Mutational analysis of a designed minibinder against a bacterial DUF3368 domain-containing protein

The target was a DUF3368 domain-containing protein from Bacteria, of which the sequence shown may be a single domain.

Target sequence: MIVVSDTSPINYLVLIELQDLLPELFQRVLISDAVHRELQSTRAPDPIRRFLAEAPNWLEVRPSPEIDPALPHLDSGEGEAISLALSIGADWVLLDERKGRQAARERGLRVSGTLGVIRLAADQKLITLTDALDRLEKTNFRVSPRLLNRLRGGASED

The binder was a minibinder of 82 residues, and its starting sequence served as the first reference.

Starting binder sequence: QSKRLRKRLRKFLKAARELGVAESEARFHFDMFYYGALYDDDPDDDDDPDDDDDPDDDDAILRRFEAQLREYLEYLRRRARQ

All structures and all outcomes described here were computed; nothing was measured in the laboratory. The modelled site had two characters. One part was largely nonpolar, formed by the target's Met1, Leu25, Phe26, Trp92 and Leu120, and it received Phe28, His29, Met32 and Phe33 from the binder's second helix. The other was rich in arginine (target Arg98, Arg101, Arg105, Arg146 and Arg150) and faced an acidic binder loop, where Asp40, Asp41 and Asp57 formed salt bridges. Between them, binder Tyr35 hydrogen-bonded to target Arg119 and Asp123, while Tyr39 lay against Arg101, Leu115 and Leu147.

1. The first candidate combined p.Phe28Lys and p.Met32Ile on helix 2 with p.Leu38Val and p.Asp44Leu in the loop. Predicted affinity decreased greatly, and the reference was kept. Phe28 had packed against target Met1, Leu25, Phe26 and Leu120, and Met32 against Phe26, Trp92, Ser112 and Leu120; Leu38 and Asp44 had made only marginal contacts. None of the new side chains was placed reliably. A charged lysine in nonpolar surroundings probably contributed, although the four effects cannot be separated.

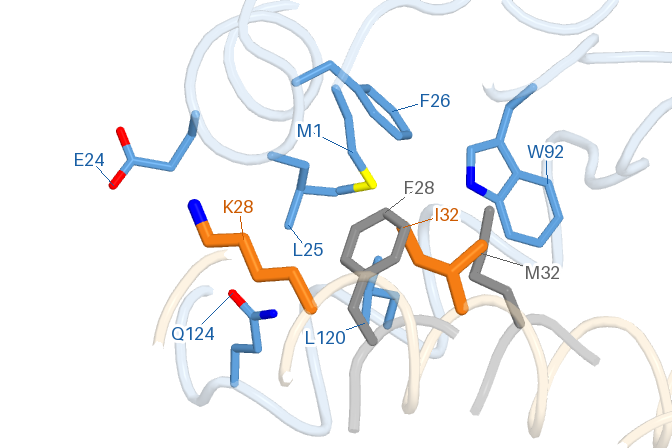
Close-up of p.Phe28Lys and p.Met32Ile near target Met1, Phe26, Trp92 and Leu120, with the old side chains in gray, the new ones in orange and the target's residues in blue. Each close-up shows one of several predicted models, with close polar atoms joined by dashes; some don't hold up in repeat predictions, and the text doesn't count them.

2. The second candidate carried p.Asp31His alone, on helix 2. The modelled interaction was essentially unchanged, and the mutation was not carried forward. Asp31 had touched target Leu120 while lying near Asp123, a residue of the same charge. His31 packed against Asp123 instead. Relief of the charge repulsion may have been offset by the lost contact with Leu120.

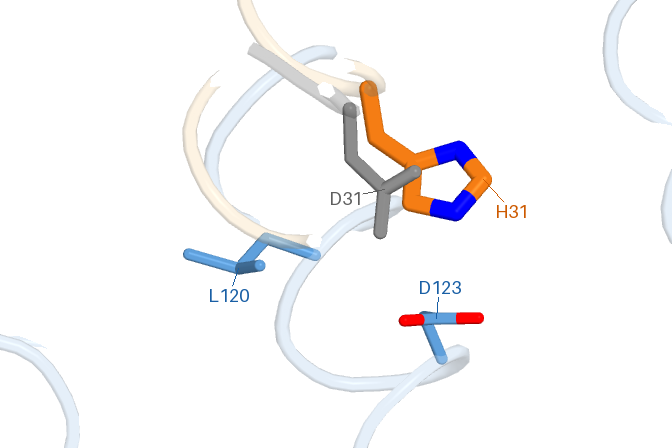
Close-up of p.Asp31His beside target Leu120 and Asp123.

3. The third candidate joined p.Met32Phe and p.Gly36Lys on helix 2 to p.Tyr39Phe at the start of the loop. Together they were expected to hurt binding severely, so the reference stood. Met32 had filled the space between target Phe26, Trp92, Ser112 and Leu120, and Tyr39 had rested on Arg101, Leu115 and Leu147, whereas Gly36 had no lasting contact. The model gave no dependable position for the replacements. Phenylalanine is bulkier than methionine and may have fitted poorly at position 32, but the candidate does not isolate this.

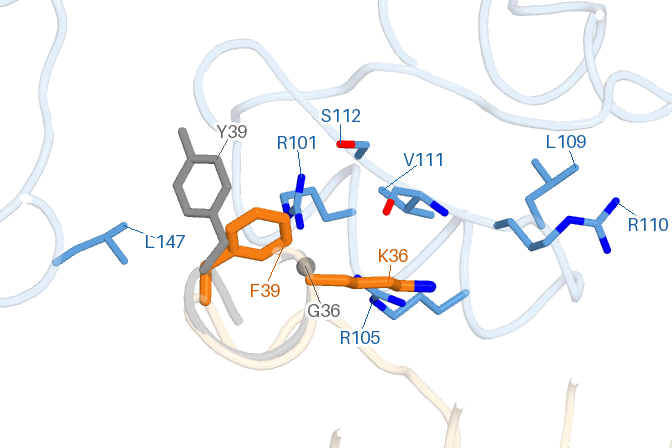
Close-up of p.Gly36Lys and p.Tyr39Phe laid onto the earlier pose, near target Arg101, Arg105, Ser112 and Leu147.

4. The fourth candidate contained p.His29Trp and p.Tyr35Asp on helix 2, and p.Asp40Leu and p.Pro43Ala in the loop. The modelled interaction became far weaker, and none of the four was retained. His29 had packed on target Met1 and Trp92 and hydrogen-bonded to the latter; Tyr35 had bonded to Arg119 and Asp123; Asp40 had paired with Arg101 and Arg105; and the backbone of Pro43 had bonded to Arg98. No new contacts could be assigned with confidence. One plausible factor was the negative charge of Asp35 near the target's Asp123.

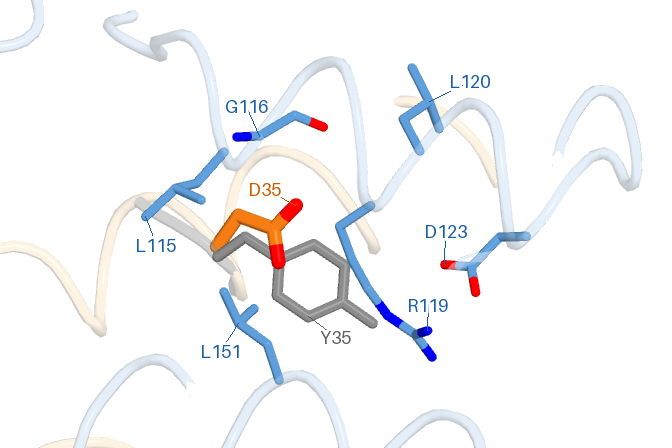
Close-up of p.Tyr35Asp laid onto the earlier pose, near target Arg119, Leu120 and Asp123.

5. The fifth candidate was the single helix 2 mutation p.Phe33Leu. Predicted affinity increased, and the candidate became the new reference. Phe33 had packed on target Trp92 and Arg110; Leu33 kept the contact with Trp92 but gave up the one with Arg110. Elsewhere, the backbone of binder Gly36 gained a hydrogen bond to Arg101. The smaller side chain may have let the helix settle more favorably.

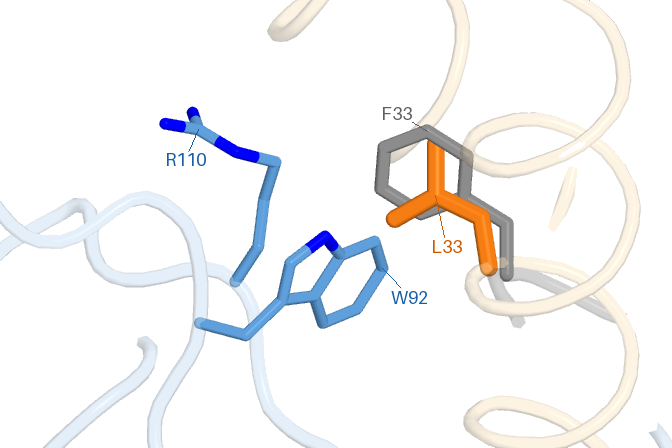
Close-up of p.Phe33Leu beside target Trp92 and Arg110.

6. The sixth candidate introduced p.Phe28Tyr, again on helix 2 and again alone. It was expected to hurt binding severely, and the reference was unchanged. Phe28 now touched target Trp92 as well as Met1, Leu25, Phe26 and Leu120. Tyr28 could not be positioned with confidence. Since tyrosine differs from phenylalanine only by a hydroxyl group, the likely difficulty was a polar group in a mainly nonpolar pocket.

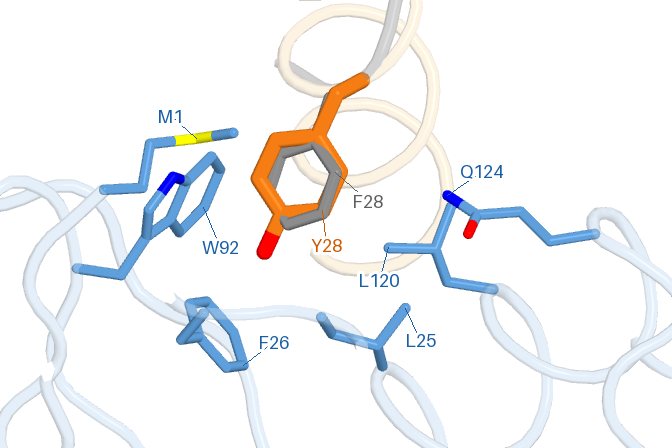
Close-up of p.Phe28Tyr laid onto the earlier pose, near target Met1, Leu25, Phe26, Trp92 and Leu120.

7. The seventh candidate returned to position 33 with p.Leu33Val. Predicted affinity decreased greatly, and Leu33 was retained. Leu33 had lain against target Trp92, but the model offered no trustworthy placement for Val33. Valine is shorter than leucine and perhaps covered the tryptophan less well.

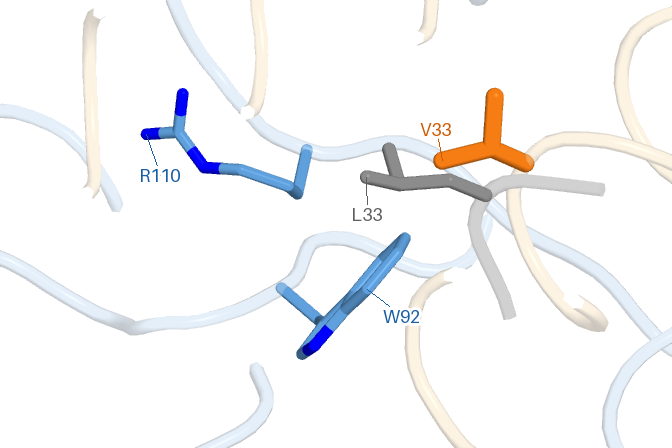
Close-up of p.Leu33Val near target Trp92 and Arg110.

8. The eighth candidate brought together p.Tyr35Phe on helix 2 with p.Leu38Phe and p.Asp44Asn in the loop. The modelled interaction was weaker, and the reference remained in place. Tyr35 had packed on target Arg119 and Asp123 and hydrogen-bonded to both; Leu38 had touched Arg150; and Asp44 had only grazed Arg98 and Arg142. The new contacts were uncertain. Phenylalanine has no hydroxyl group with which to replace the bonds of Tyr35, which may explain part of the loss.

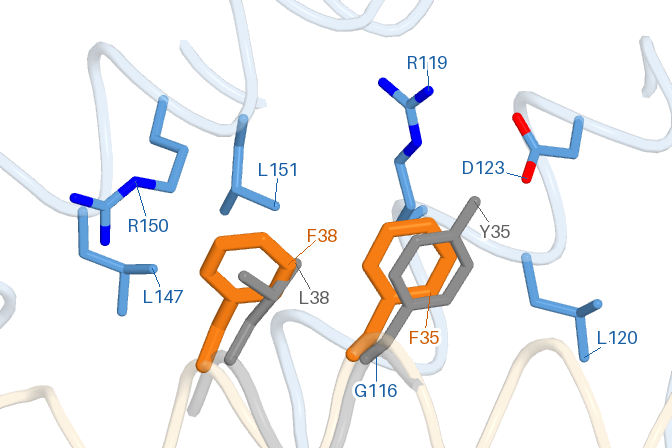
Close-up of p.Tyr35Phe and p.Leu38Phe near target Arg119, Asp123, Leu147 and Arg150.

9. The ninth candidate tested p.Phe28Gln by itself. Predicted affinity decreased, and Phe28 was kept. Gln28 still packed on target Met1 and Leu120, and its side chain bonded to the backbone of Leu25, but packing on Leu25, Phe26 and Trp92 was lost. Binder Met32 also shifted, gaining Met1 and losing Ser112. The new hydrogen bond apparently did not compensate for placing a polar side chain in this nonpolar pocket.

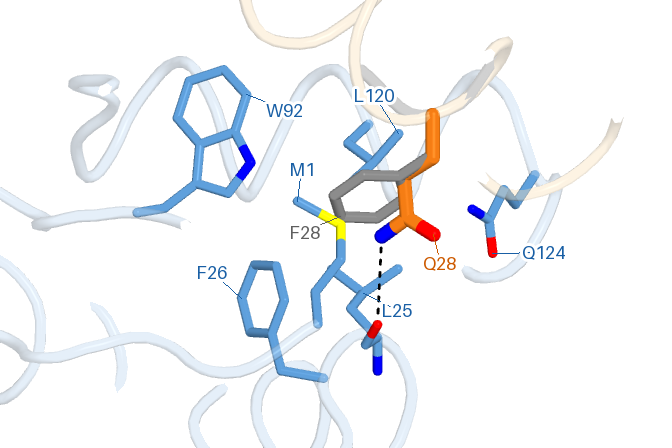
Close-up of p.Phe28Gln near target Met1, Leu25, Phe26, Trp92 and Leu120.

10. The tenth candidate held one mutation, p.Met32Leu, on helix 2. It was expected to hurt binding, and the reference was not replaced. Leu32 reproduced every contact of Met32, with target Phe26, Trp92, Ser112 and Leu120. The only recorded loss was between binder Leu38 and Arg150, and the contacts therefore do little to explain the result.

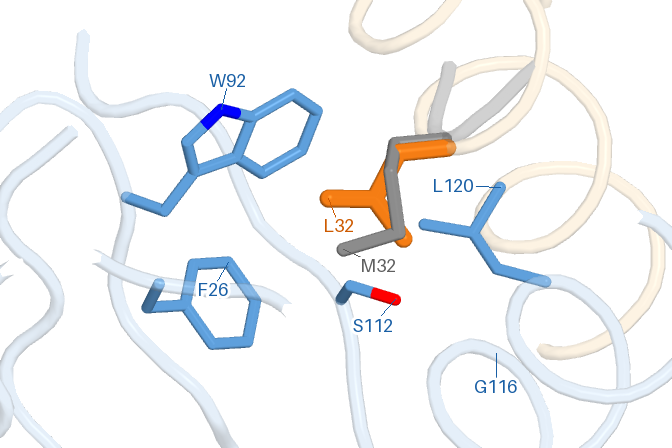
Close-up of p.Met32Leu among target Phe26, Trp92, Ser112 and Leu120.

11. The eleventh candidate paired p.Tyr35Lys on helix 2 with p.Asp56Glu in the loop and p.Tyr75Glu on helix 3. The modelled interaction weakened greatly, and all three were set aside. Tyr35 had engaged target Arg119 and Asp123, Asp56 had formed salt bridges with Arg146 and Arg150, and Tyr75 had packed on Arg110. The replacements had no reliable placement. Lys35 would have carried a positive charge close to Arg119, a possible but unisolated cause.

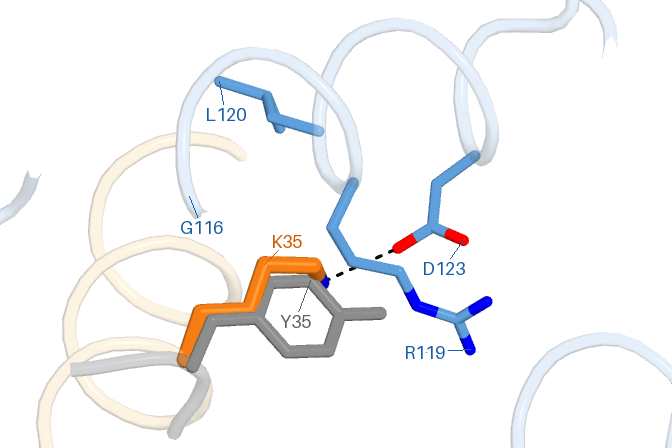
Close-up of p.Tyr35Lys near target Arg119, Leu120 and Asp123.

12. The twelfth candidate assembled p.Leu33Ile, p.Tyr39Phe, p.Asp41Asn and p.Tyr72Phe, spanning helix 2, the loop and helix 3. Predicted affinity decreased, and the reference was preserved. Ile33 still touched target Trp92, and Phe72 still touched Arg110. Phe39 kept Arg101, Leu115 and Leu147 and gained Asp96, but lost the side-chain hydrogen bonds to the backbone of Thr114 and Leu115. Asn41 lost the salt bridges of Asp41 with Arg146 and Arg150. New contacts from binder Leu38 and Asp44 did not outweigh these changes, among which the lost negative charge at position 41 was a plausible contributor.

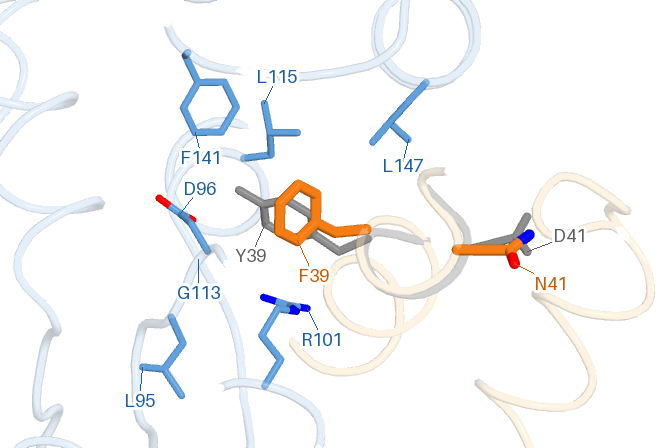
Close-up of p.Tyr39Phe and p.Asp41Asn near target Asp96, Arg101, Leu115 and Leu147.

13. The thirteenth candidate comprised p.Leu33Asn, p.Asp40Tyr, p.Pro43Tyr and p.Tyr75Pro. Together they were expected to damage binding severely, and the reference persisted. Leu33 had packed on target Trp92, Asp40 had bridged to Arg101 and Arg105, Pro43 had lightly touched Ser144 and Arg146, and Tyr75 had covered Arg110. The new contacts could not be read reliably. Proline is poorly suited to the interior of a helix, so p.Tyr75Pro may have disturbed helix 3.

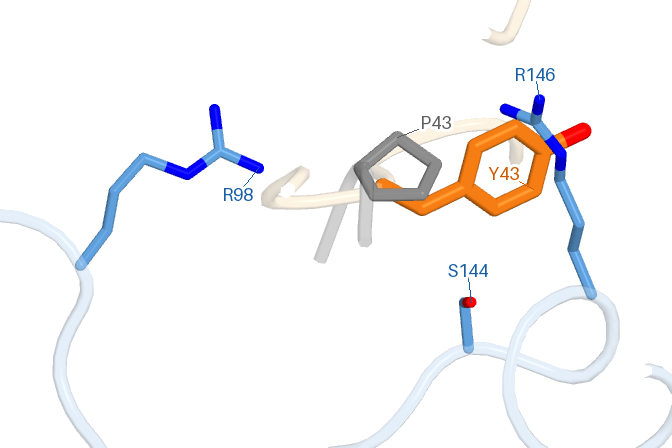
Close-up of p.Pro43Tyr laid onto the earlier pose, near target Arg98, Ser144 and Arg146.

14. The fourteenth candidate united p.Met32Leu on helix 2, p.Asp40Ser in the loop and p.Glu71Arg on helix 3. Predicted affinity increased, and all three mutations entered the new reference. Leu32 kept the contacts of Met32 and added target Gly116. Ser40 lost the salt bridges with Arg101 and Arg105, though its backbone bonded to Arg101. Arg71, where glutamate had made no steady contact, bonded through its side chain to the backbone of Arg105. Binder Tyr35 lost its bond to Arg119, and Asp42 its bond to Ser144. The new bond of Arg71 may have helped, but no single mutation can be credited, and p.Met32Leu alone had earlier been unfavorable.

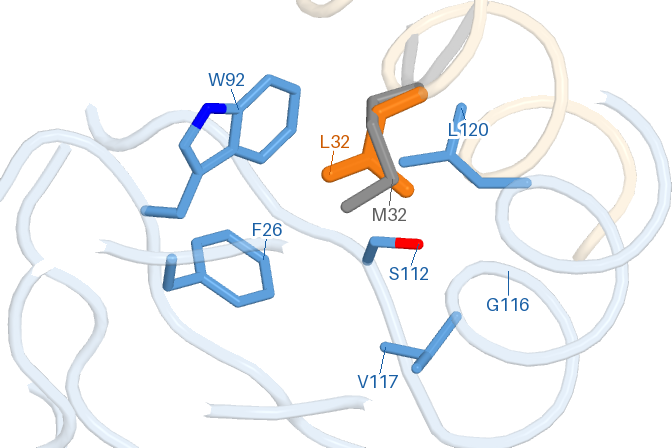
Close-up of p.Met32Leu near target Phe26, Trp92, Ser112, Gly116 and Leu120.

15. The fifteenth candidate changed only the loop, through p.Asp57Thr. The modelled interaction became weaker, and Asp57 was retained. Both residues made no more than slight contact with target Arg150, so the contacts explain little. The loss of a negative charge near an arginine-rich surface may have mattered.

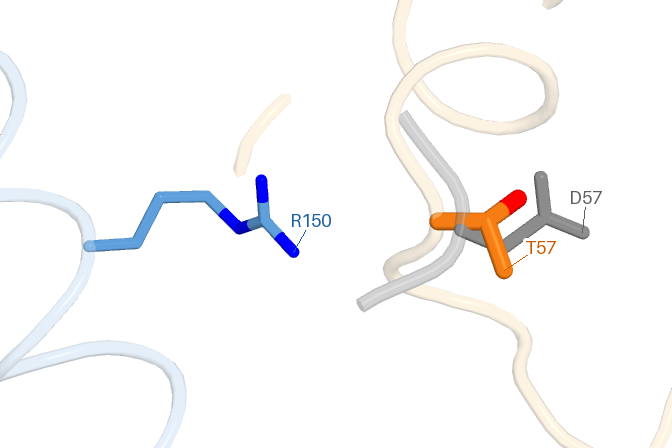
Close-up of p.Asp57Thr beside target Arg150.

16. The sixteenth candidate linked p.Leu32Phe and p.Tyr35Leu on helix 2 with p.Tyr72Phe on helix 3. Predicted affinity fell sharply, and the reference was maintained. Leu32 had packed on target Phe26, Trp92, Ser112, Gly116 and Leu120; Tyr35 had packed on Arg119, Leu120 and Asp123 and bonded to the last; and Tyr72 had touched Arg110. No replacement was confidently placed. Leucine cannot form the side-chain hydrogen bond of Tyr35, which was probably one element of the loss.

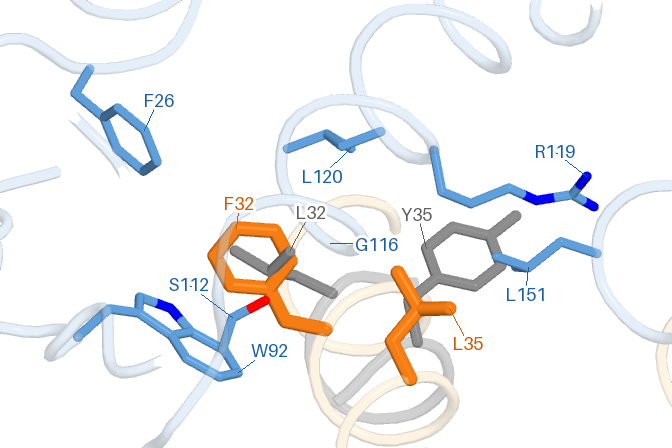
Close-up of p.Leu32Phe and p.Tyr35Leu near target Phe26, Trp92, Gly116, Arg119 and Leu120.

17. The seventeenth candidate placed p.Ile61Thr on helix 3. This single mutation was expected to hurt binding greatly, and Ile61 remained. Ile61 had packed on target Arg150, whereas Thr61 scarcely reached it. Binder Tyr39 also moved, gaining Leu147 but losing Gly113 and its side-chain bonds to the backbone of Thr114 and Leu115. The smaller, more polar threonine probably supported this region less well.

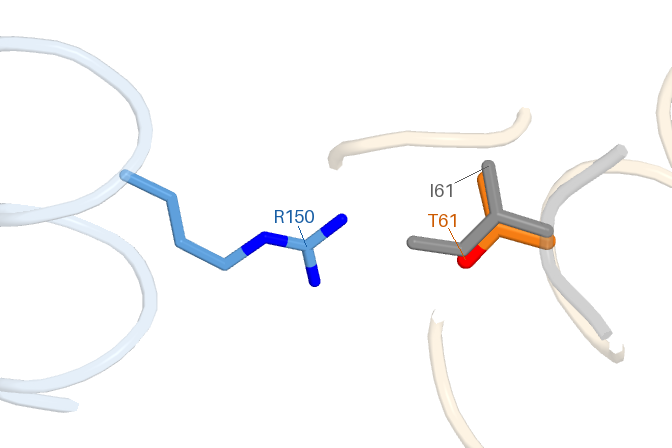
Close-up of p.Ile61Thr beside target Arg150.

18. The eighteenth candidate merged p.Leu32Phe, p.Asp51Glu, p.Ile61Leu and p.Arg71Lys. The modelled interaction was far weaker, and the reference did not change. Phe32 retained the target contacts of Leu32 and added Leu94 and Val117, yet this broader contact brought no predicted benefit. Leu61 lost most of its contact with Arg150, Lys71 lost the bond to the backbone of Arg105, and residue 51 touched nothing steadily in either form. Phe32 may have been too bulky, but the effects were not separated.

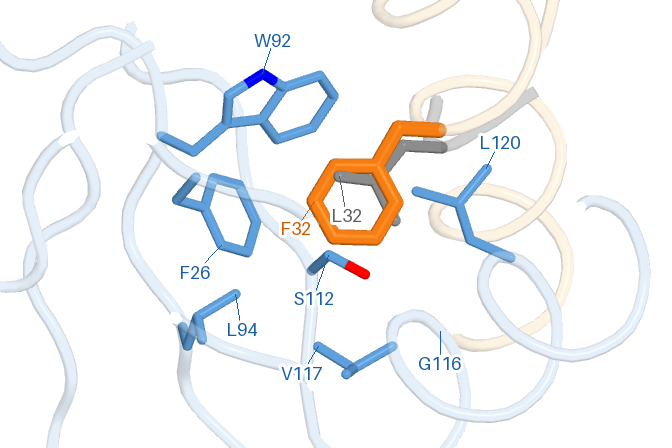
Close-up of p.Leu32Phe near target Phe26, Trp92, Leu94, Val117 and Leu120.

19. The nineteenth candidate incorporated p.Glu18Ala on helix 1, p.Gly36Ser on helix 2, and p.Leu38Ile and p.Asp52Pro in the loop. Predicted affinity increased, and the four mutations were adopted. Ser36 kept the backbone bond to target Arg105 and added packing and a hydrogen bond to Ser112. Ile38 packed on Leu115 and Leu147, where Leu38 had made slight contacts, and Pro52 packed on Arg142, Val143 and Ser144, where Asp52 had made none. Residue 18 had no steady contact before or after. Binder Tyr39 gained bonds to Arg105 and Gly116, while Leu33 and Gln68 each lost a contact. The added contacts may have contributed jointly; their shares are unknown.

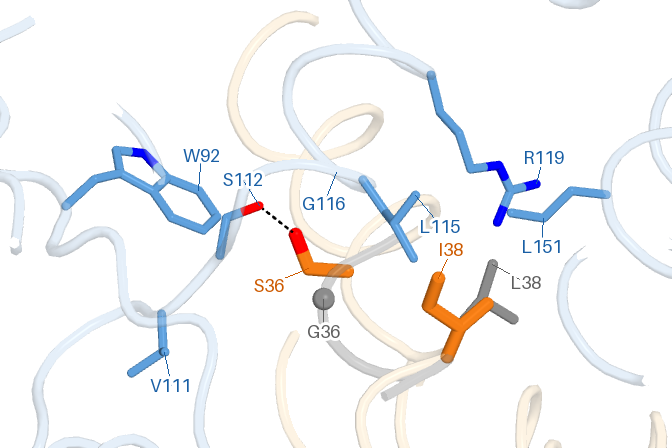
Close-up of p.Gly36Ser and p.Leu38Ile near target Ser112, Leu115 and Gly116.

This last candidate was the best overall, with a predicted affinity far above that of the starting design. It carried p.Glu18Ala, p.Leu38Ile, p.Met32Leu, p.Phe33Leu, p.Gly36Ser, p.Asp40Ser, p.Asp52Pro and p.Glu71Arg.

Final binder sequence: QSKRLRKRLRKFLKAARALGVAESEARFHFDLLYYSAIYSDDPDDDDDPDDPDDPDDDDAILRRFEAQLRRYLEYLRRRARQ

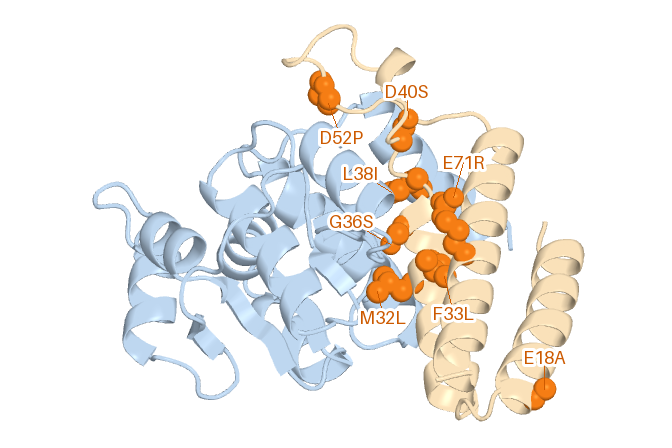
The whole final complex, with the target in pale blue, the binder in pale orange and the side chains that differ from the start as orange spheres.

What this target wants from a binder

The predictions favored a nonpolar face on helix 2 against the target's Met1, Leu25, Phe26, Trp92 and Leu120. Position 28 called for phenylalanine: tyrosine and glutamine were each unfavorable alone. Position 33 favored leucine, since phenylalanine was poorer and valine much poorer in single comparisons. At position 32, leucine belonged to the best design but was unfavorable alone in an earlier background, and phenylalanine appeared only in losing combinations.

Tyr35 is best kept for its contacts with target Arg119 and Asp123, and Tyr39 for its bonds near Gly116, although their replacements were tested only in combinations. Small or compact side chains at positions 36 and 38 accompanied a gain that cannot be assigned to either.

Against the target's arginines, the predictions favored an acidic loop, with Asp41, Asp53 and Asp58 forming salt bridges in the final model. Not every acid was essential, as Asp40 and Asp52 were replaced within improved combinations, but losing Asp57 alone was unfavorable. On helix 3, Ile61 should be kept over threonine, and Arg71 is a reasonable, unisolated choice. The main things to avoid are polar groups at position 28, shortened side chains at 33 and 61, and the assumption that more contacts mean stronger predicted binding.